# Interface mutations in a minibinder against a ricin B lectin domain protein

## The starting design and how it sits

The target is a ricin B lectin domain-containing protein from Botryobasidium botryosum FD-172 SS1, and the sequence used may be one domain of it. The binder is a helical minibinder of 69 residues. Every structure and binding outcome here is a computer prediction, not a measurement.

Target sequence: MAPLLPGDYRIHRGTRDAALLGHSPGALVAFHQPSLHPNLRNWHIQPQHNGTYTIQNVKTGKFLAYPEKEDRVGGSLWPCQWRIEHGPDPSQYFLMVPGSPFVLDILESRSCVTHLALDFLHDKQGSSQVWTLTPSSD

Starting design: DEVEREYDFYYREVRRLFKELEPFLSDEDKEISIMTKRFVLSHPNKNLSVILLKKLYKFLRRKLREVRR

The predicted pose of the binder on its target:
Amino acid sequence: MAPLLPGDYRIHRGTRDAALLGHSPGALVAFHQPSLHPNLRNWHIQPQHNGTYTIQNVKTGKFLAYPEKEDRVGGSLWPCQWRIEHGPDPSQYFLMVPGSPFVLDILESRSCVTHLALDFLHDKQGSSQVWTLTPSSD
Amino acid sequence: DEVEREYDFYYREVRRLFKELEPFLSDEDKEISIMTKRFVLSHPNKNLSVILLKKLYKFLRRKLREVRR
Repeated sequence: MAPLLPGDYRIHRGTRDAALLGHSPGALVAFHQPSLHPNLRNWHIQPQHNGTYTIQNVKTGKFLAYPEKEDRVGGSLWPCQWRIEHGPDPSQYFLMVPGSPFVLDILESRSCVTHLALDFLHDKQGSSQVWTLTPSSD
Repeated sequence: DEVEREYDFYYREVRRLFKELEPFLSDEDKEISIMTKRFVLSHPNKNLSVILLKKLYKFLRRKLREVRR
């Protein structure tokens, strides 16, 4: 299994990207709409010595981070560790909380904004909980 | 302080529900429950632990409703 190379990536499902949305003090990460600033959907993924990764927004410098107060994944000034495991297809990955059964997933909403949250990994063999990581070079 | 109270409450509730539901849970659901409990006992960030315990609590409550129907 080839390791994920360090670099800048889109994190997406189809044409919808994980992106920073909202404003301080707690930026939320949600599926991107096409009108959102493109640099808010680029993430620098950097391996760590312990085999986990940090995922840092290229535009804002904020790290993809576990929820703190609400059941919503957001941006943080502090690094946050993610375990990145291969999914069933090339370029597809689970983004997992290390040592836990939780993965990054979607929280469905009635608003036009879809939010990111943690959910139990319950589709290990399928593609319903994976993300496509596409290099965004340049 | 409030985070500590929520942690204690949801940890206790999850333990109670798991004990009651264990004979009815699939092996996968048992594993999810055990892994979550192990994680929150060792994880230093109580805020994350409370969020995860709430999710497990809701999951077990849903299973209890299914058993009672």

The binder meets the target through helices 2 and 3. The site consists of the target's strand residues F102, L118 and F120, together with loops running from Y66 to D71 and from V97 to P101. On binder helix 2, I32 rests against target F120, M35 against S100 and P101, T36 against F102, and F39 against V97 and S100.

On binder helix 3, L48 touches target Y66, I51 lies against P67 and E68, L52 meets F102, and L56 and F59 both meet F120. Binder K55 packs against target F102 and L118, forms a salt bridge with D71 and hydrogen bonds to the L118 backbone.

Each round mutates the running best, initially the starting design, and is compared with it.

## The contact faces of helices 2 and 3

Round 1 tests I51A. For the binder in complex with the target, this mutation is predicted to reduce affinity greatly. The isoleucine lies against target P67 and E68, and with alanine the binder has no reliable modelled placement. A lone methyl group probably cannot reach the proline ring and the nonpolar stem of the glutamate as the branched side chain does.

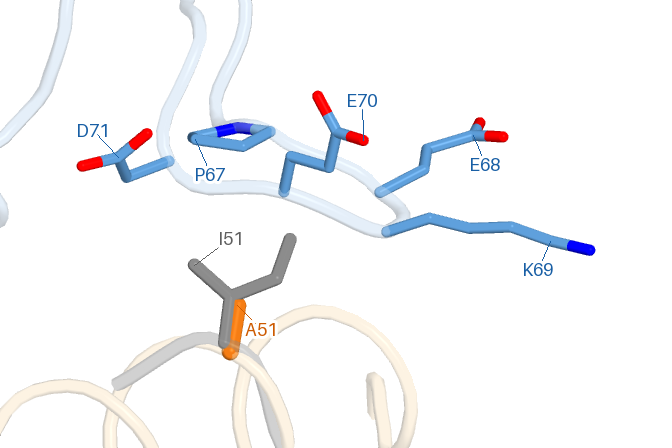
I51A is shown near target P67, E68 and D71, with the old side chain in gray, the new one in orange and the target's residues in blue. In every panel, a dashed line is a polar contact in that particular model; the text counts only contacts that most of the models share.

With F39M in place in round 2, predicted binding is much weaker than for the running best. The phenylalanine covers target V97 and S100, while the methionine variant yields no trustworthy arrangement of the complex. Both side chains are hydrophobic, which suggests that this loop needs the broad, rigid face of a ring more than a flexible chain.

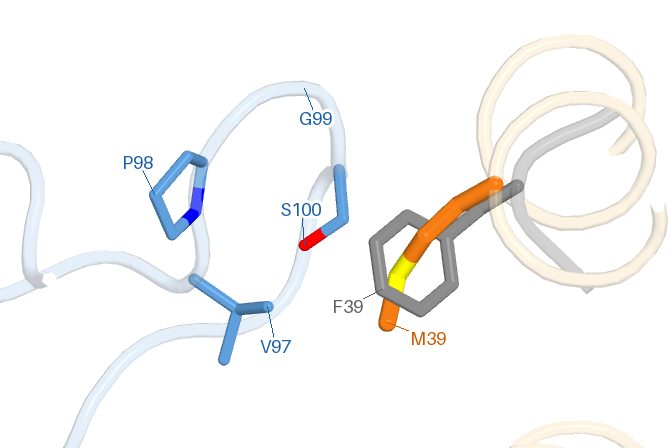
F39M is shown beside target V97, P98, G99 and S100.

Round 3 combines I32Y+L48H+L56K, and the computed outcome is a large loss. Binder I32 and L56 ordinarily touch target F120, and binder L48 touches target Y66. The variant cannot be placed with confidence. Putting more polar groups at these aromatic contacts is a plausible cause, but no single mutation can be blamed. The starting design remains the running best.

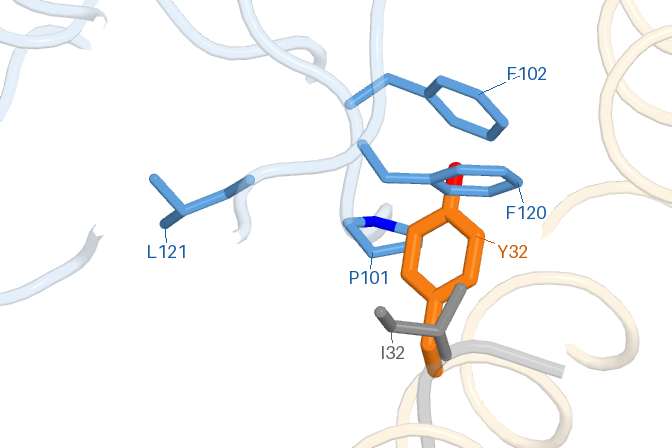
I32Y is shown near target P101, F102, F120 and L121, with the variant laid onto the earlier design's pose.

## Helix 1 and the hydrophobic contacts

In round 4, E6Q has a favorable predicted effect on binding. The position lies on binder helix 1, and neither glutamate nor glutamine makes lasting contact with the target. The mutation removes a negative charge while keeping the side chain's size, but the contacts do not explain the gain. E6Q is carried forward in the new running best.

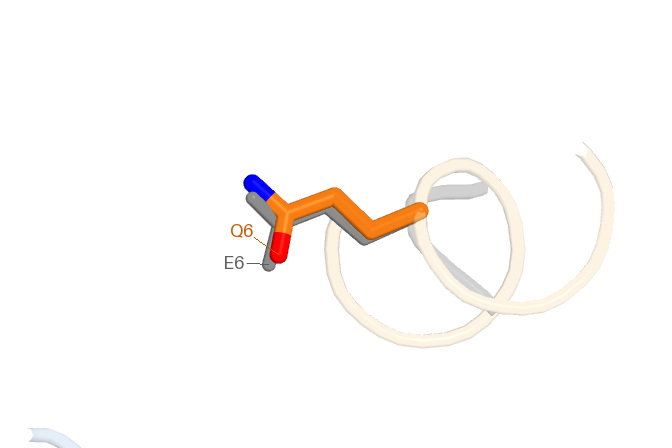
E6Q is shown with no target residue close enough to be drawn.

The L56Q variant of round 5 is expected to bind the target much more loosely. Glutamine still touches target F120, as leucine does, but binder T36 loses its contact with target F102 and binder F59 loses its own with F120. A polar amide in this hydrophobic cluster appears to unsettle the neighboring side chains, so retaining a contact need not preserve the fit.

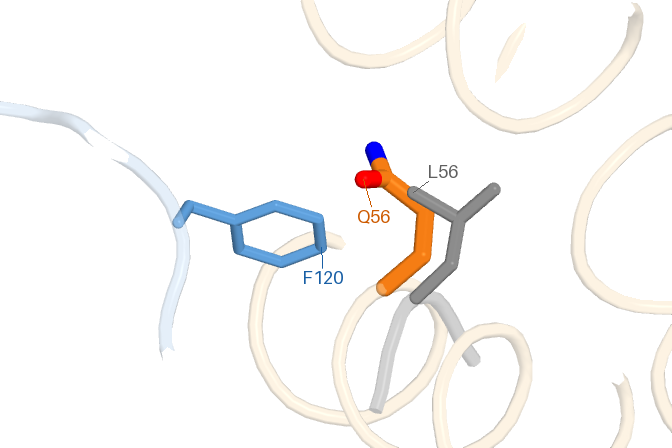
L56Q is shown next to target F120.

Round 6 tests L48Y, which is predicted to lower the affinity of the complex sharply. Leucine at this helix 3 position rests against target Y66, and the tyrosine variant finds no dependable binding position. Tyrosine introduces both an aromatic ring and a polar hydroxyl, and this round alone cannot separate their effects.

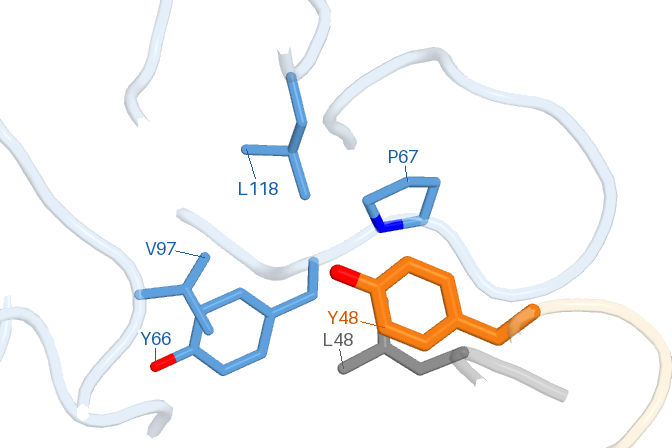
L48Y is shown among target Y66, P67, V97 and L118.

With I32L+F39V+L52S in place in round 7, modelled binding is far weaker than for the running best. In that design, binder I32 meets target P101 and F120, F39 meets V97 and S100, and L52 meets F102. No credible complex emerges for the variant. Valine and serine both remove hydrophobic surface, which may account for the result, although the individual mutations are not isolated.

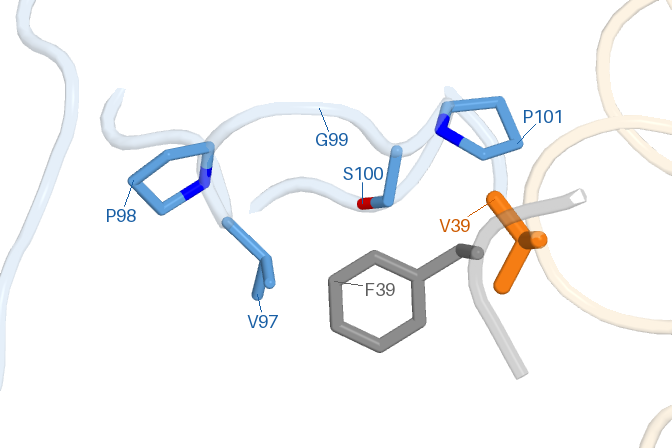
F39V is shown near the target loop from V97 to P101, with the variant laid onto the earlier design's pose.

The predicted outcome for T36L in round 8 is a large loss against the running best. The threonine on helix 2 sits against target F102, and with leucine the binder's placement becomes uncertain. Leucine would normally suit a phenylalanine partner, so the likely difficulty is that the larger side chain lacks room here.

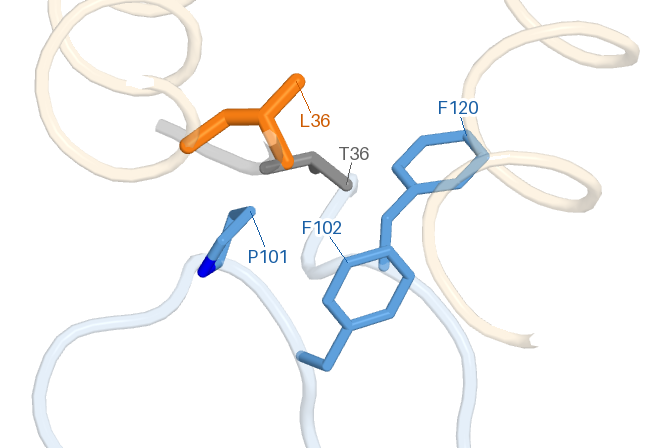
T36L is shown near target P101, F102 and F120.

In round 9, F59V is strongly unfavorable for predicted binding. The phenylalanine packs against target F120, whereas valine makes no sustained target contact. Binder T36 also loses target F102, and binder K55 loses its hydrogen bond to the target L118 backbone. New contacts appear between binder E28 and target H122, and binder L48 and target F102, along with a salt bridge from binder E31 to target K124. These suggest a shifted binder whose new interactions do not make up for the missing ring.

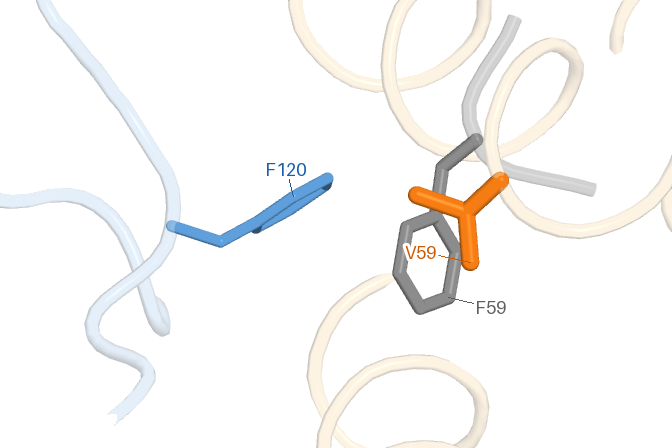
F59V is shown next to target F120.

## Helix 3 along the Y66 to D71 loop

The L48N variant of round 10 is predicted to hold the target much more loosely. Leucine offers target Y66 a nonpolar surface, and the asparagine variant has no well-defined position on the target. The amide probably gives up hydrogen bonds with water without finding replacements at this site.

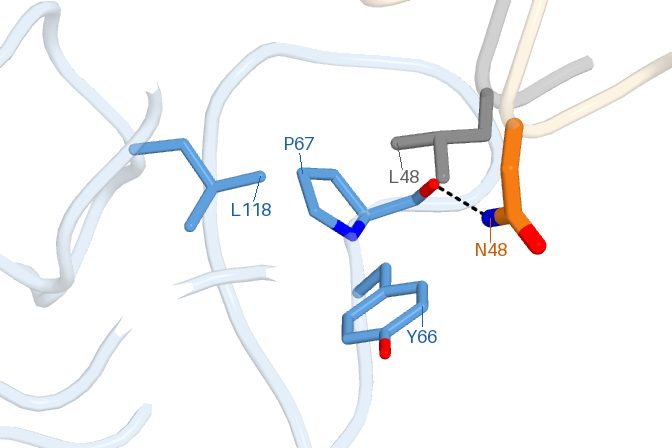
L48N is shown near target Y66, P67 and L118.

Round 11 tests K55V, a mutation computed to reduce affinity severely. The lysine lays its hydrocarbon chain against target F102, forms the salt bridge with D71 and hydrogen bonds to the L118 backbone. With valine, the complex cannot be modelled reliably. A short, uncharged side chain can make neither polar interaction, which likely explains the loss.

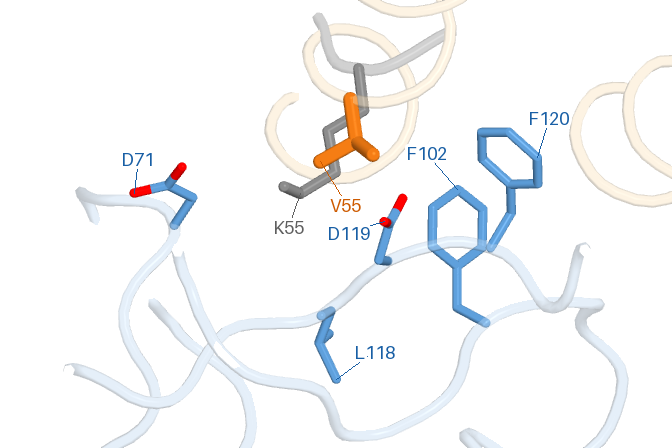
K55V is shown among target D71, F102, L118 and F120.

With L48F in place in round 12, predicted binding is much stronger than for the running best. Leucine touches only target Y66, while phenylalanine keeps that contact and also reaches P67, V97 and L118. Binder N45 gains a hydrogen bond to target E68 as well. The ring appears to fill a hydrophobic pocket that leucine only partly occupies. Tyrosine differs only by its hydroxyl, so its poor showing in round 6 suggests that the pocket lacks either space or a partner for that group. L48F joins E6Q in the running best.

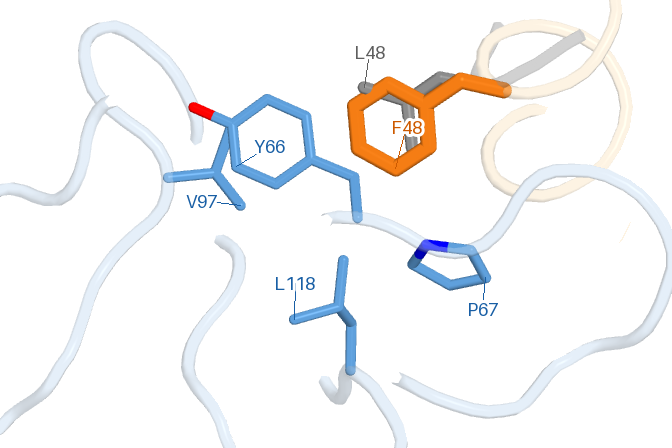
L48F is shown among target Y66, P67, V97 and L118.

Round 13 combines F48K+K55H+L56E, and the modelled outcome is a heavy loss. The mutations remove the binder's ring from the pocket beside target Y66, the lysine that pairs with target D71, and the leucine against target F120. The variant has no convincing binding arrangement. Charges at hydrophobic positions and a shorter, mostly neutral histidine could each contribute, and their shares are unknown.

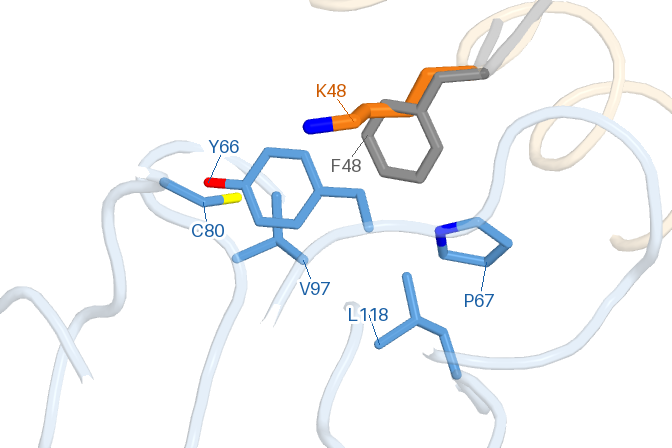
F48K is shown near target Y66, P67, V97 and L118, with the variant laid onto the earlier design's pose.

## Loop contacts and outlying positions

In round 14, L41Q has essentially no effect on predicted binding. Although the position is on binder helix 2, neither leucine nor glutamine engages the target consistently, which may be why a polar side chain is tolerated. The running best keeps L41.

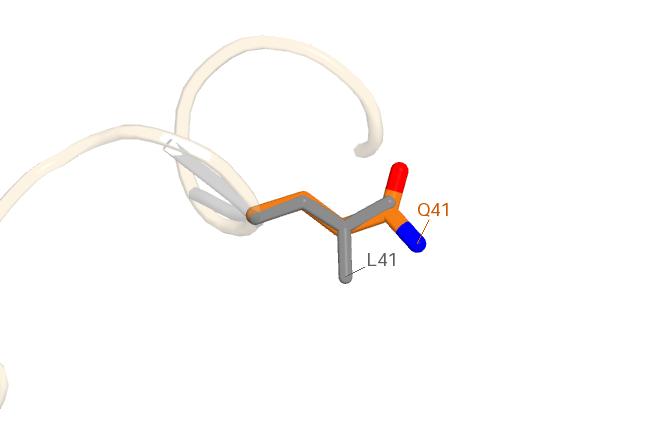
L41Q is shown with no target residue near enough to appear.

The I51M variant of round 15 is expected to bind far less tightly. In the running best, isoleucine touches target P67, E68 and D71. Methionine retains P67 and D71 but loses E68, while binder K55 picks up a contact with target F120. Taken with I51A, this suggests that the loop favors the compact, branched shape of isoleucine over a smaller or more flexible side chain.

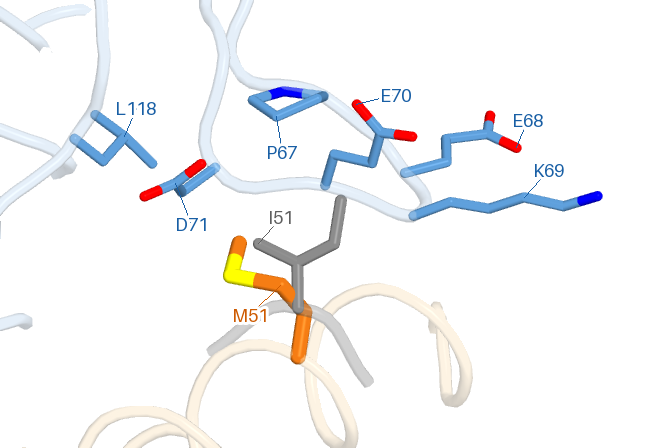
I51M is shown beside the target loop from P67 to D71 and target L118.

Round 16 tests F39M again, now alongside E6Q+L48F, and the mutation is predicted to cut affinity steeply. Where phenylalanine rests against target V97 and S100, methionine only grazes the stretch from V97 to S100. Binder F48 also loses target V97, and binder L56 loses target F120. The ring at position 39 thus seems to help seat helix 3 as well as its own helix.

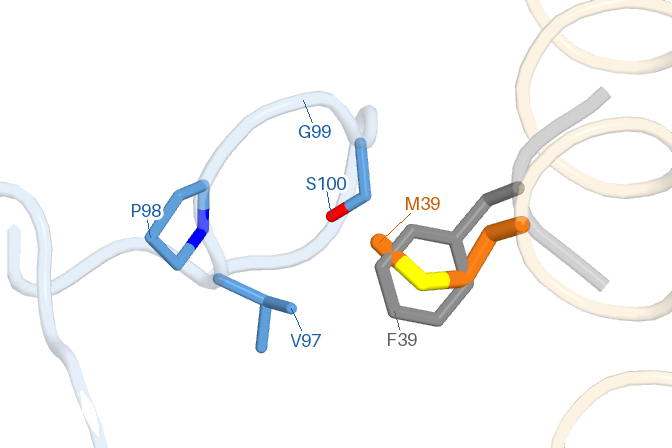
F39M is shown against the target loop from V97 to S100.

With Y7F in place in round 17, computed binding is weaker than for the running best. The mutation removes a hydroxyl from binder helix 1, where neither ring has a persistent contact with the target. The contacts offer no explanation, and Y7 is retained.

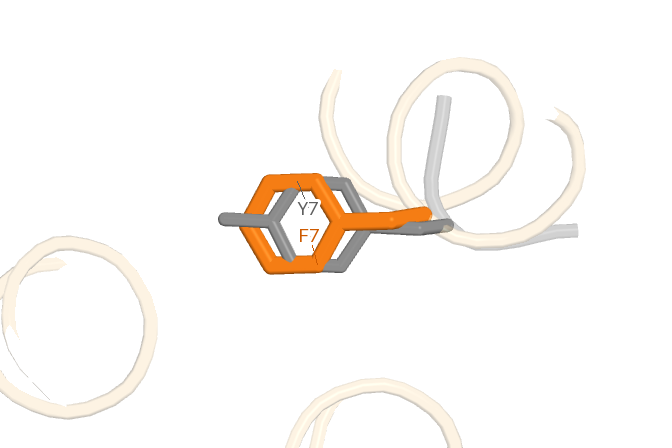
Y7F is shown with no target residue within drawing range.

Round 18 combines V3A+I32R+H43Y, and the predicted outcome is a gain over the running best. Binder position 3, on helix 1, has no regular target contact before or after. At position 32, arginine keeps isoleucine's packing against target P101 and F120 and adds a hydrogen bond to the L121 backbone. In the binder loop after helix 2, histidine 43 only brushes target Y66, whereas tyrosine packs against it. Both new interactions are plausible contributors, but no mutation is tested alone, and all three are carried forward.

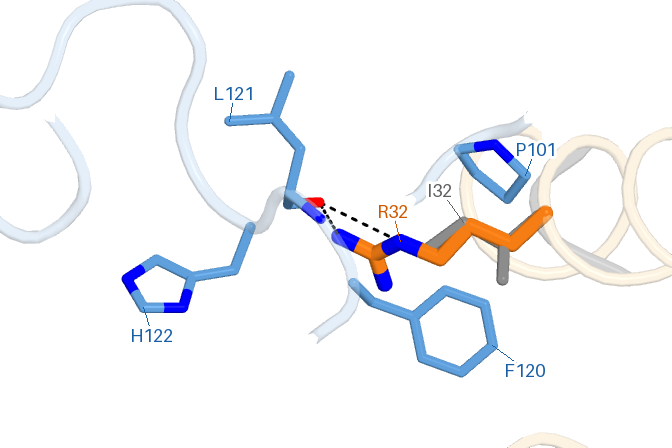
I32R is shown near target P101, F120, L121 and H122.

## The resulting complex

The best design overall carries V3A+E6Q+I32R+H43Y+L48F. It is predicted to bind much more strongly than the starting design, and its interface is modelled with confidence.

Final design: DEAERQYDFYYREVRRLFKELEPFLSDEDKERSIMTKRFVLSYPNKNFSVILLKKLYKFLRRKLREVRR

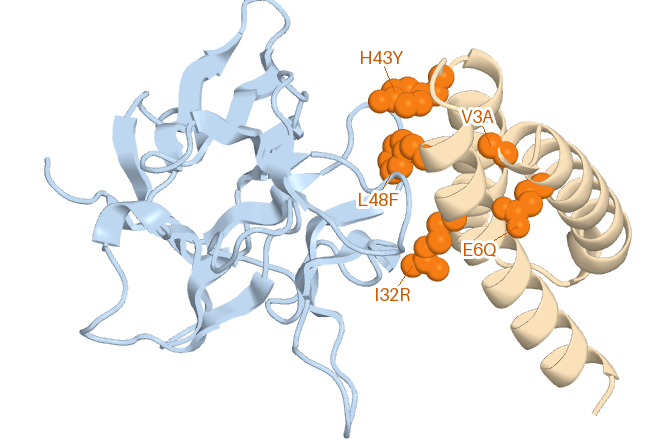
The whole final complex is shown with the target in pale blue, the binder in pale orange and the side chains that differ from the start as orange spheres.

## What the target wants from a binder

The predictions favor closely fitted hydrophobic side chains on binder helices 2 and 3. Position 48 does best with phenylalanine, in the pocket formed by target Y66, P67, V97 and L118. Phenylalanine is also preferred at 39, against target V97 and S100, and at 59, against F120. Isoleucine suits 51, leucine suits 56, and the small threonine suits 36. Binder M35 and L52 contribute packing, although neither is varied alone.

Polar groups are favored where they have partners. Binder K55 pairs with target D71 and the L118 backbone, and binder N45 bonds to target E68. Binder R32 and Y43 extend the edges of the interface, with support only from a combined variant. Away from the site, the predictions prefer Q6 and Y7 for reasons the contacts do not reveal.

The predictions argue against polar side chains at 48 and 56, even the single hydroxyl of tyrosine at 48. They also disfavor smaller residues at 51, 55 and 59, a bulkier one at 36, and flexible methionine at 39 or 51.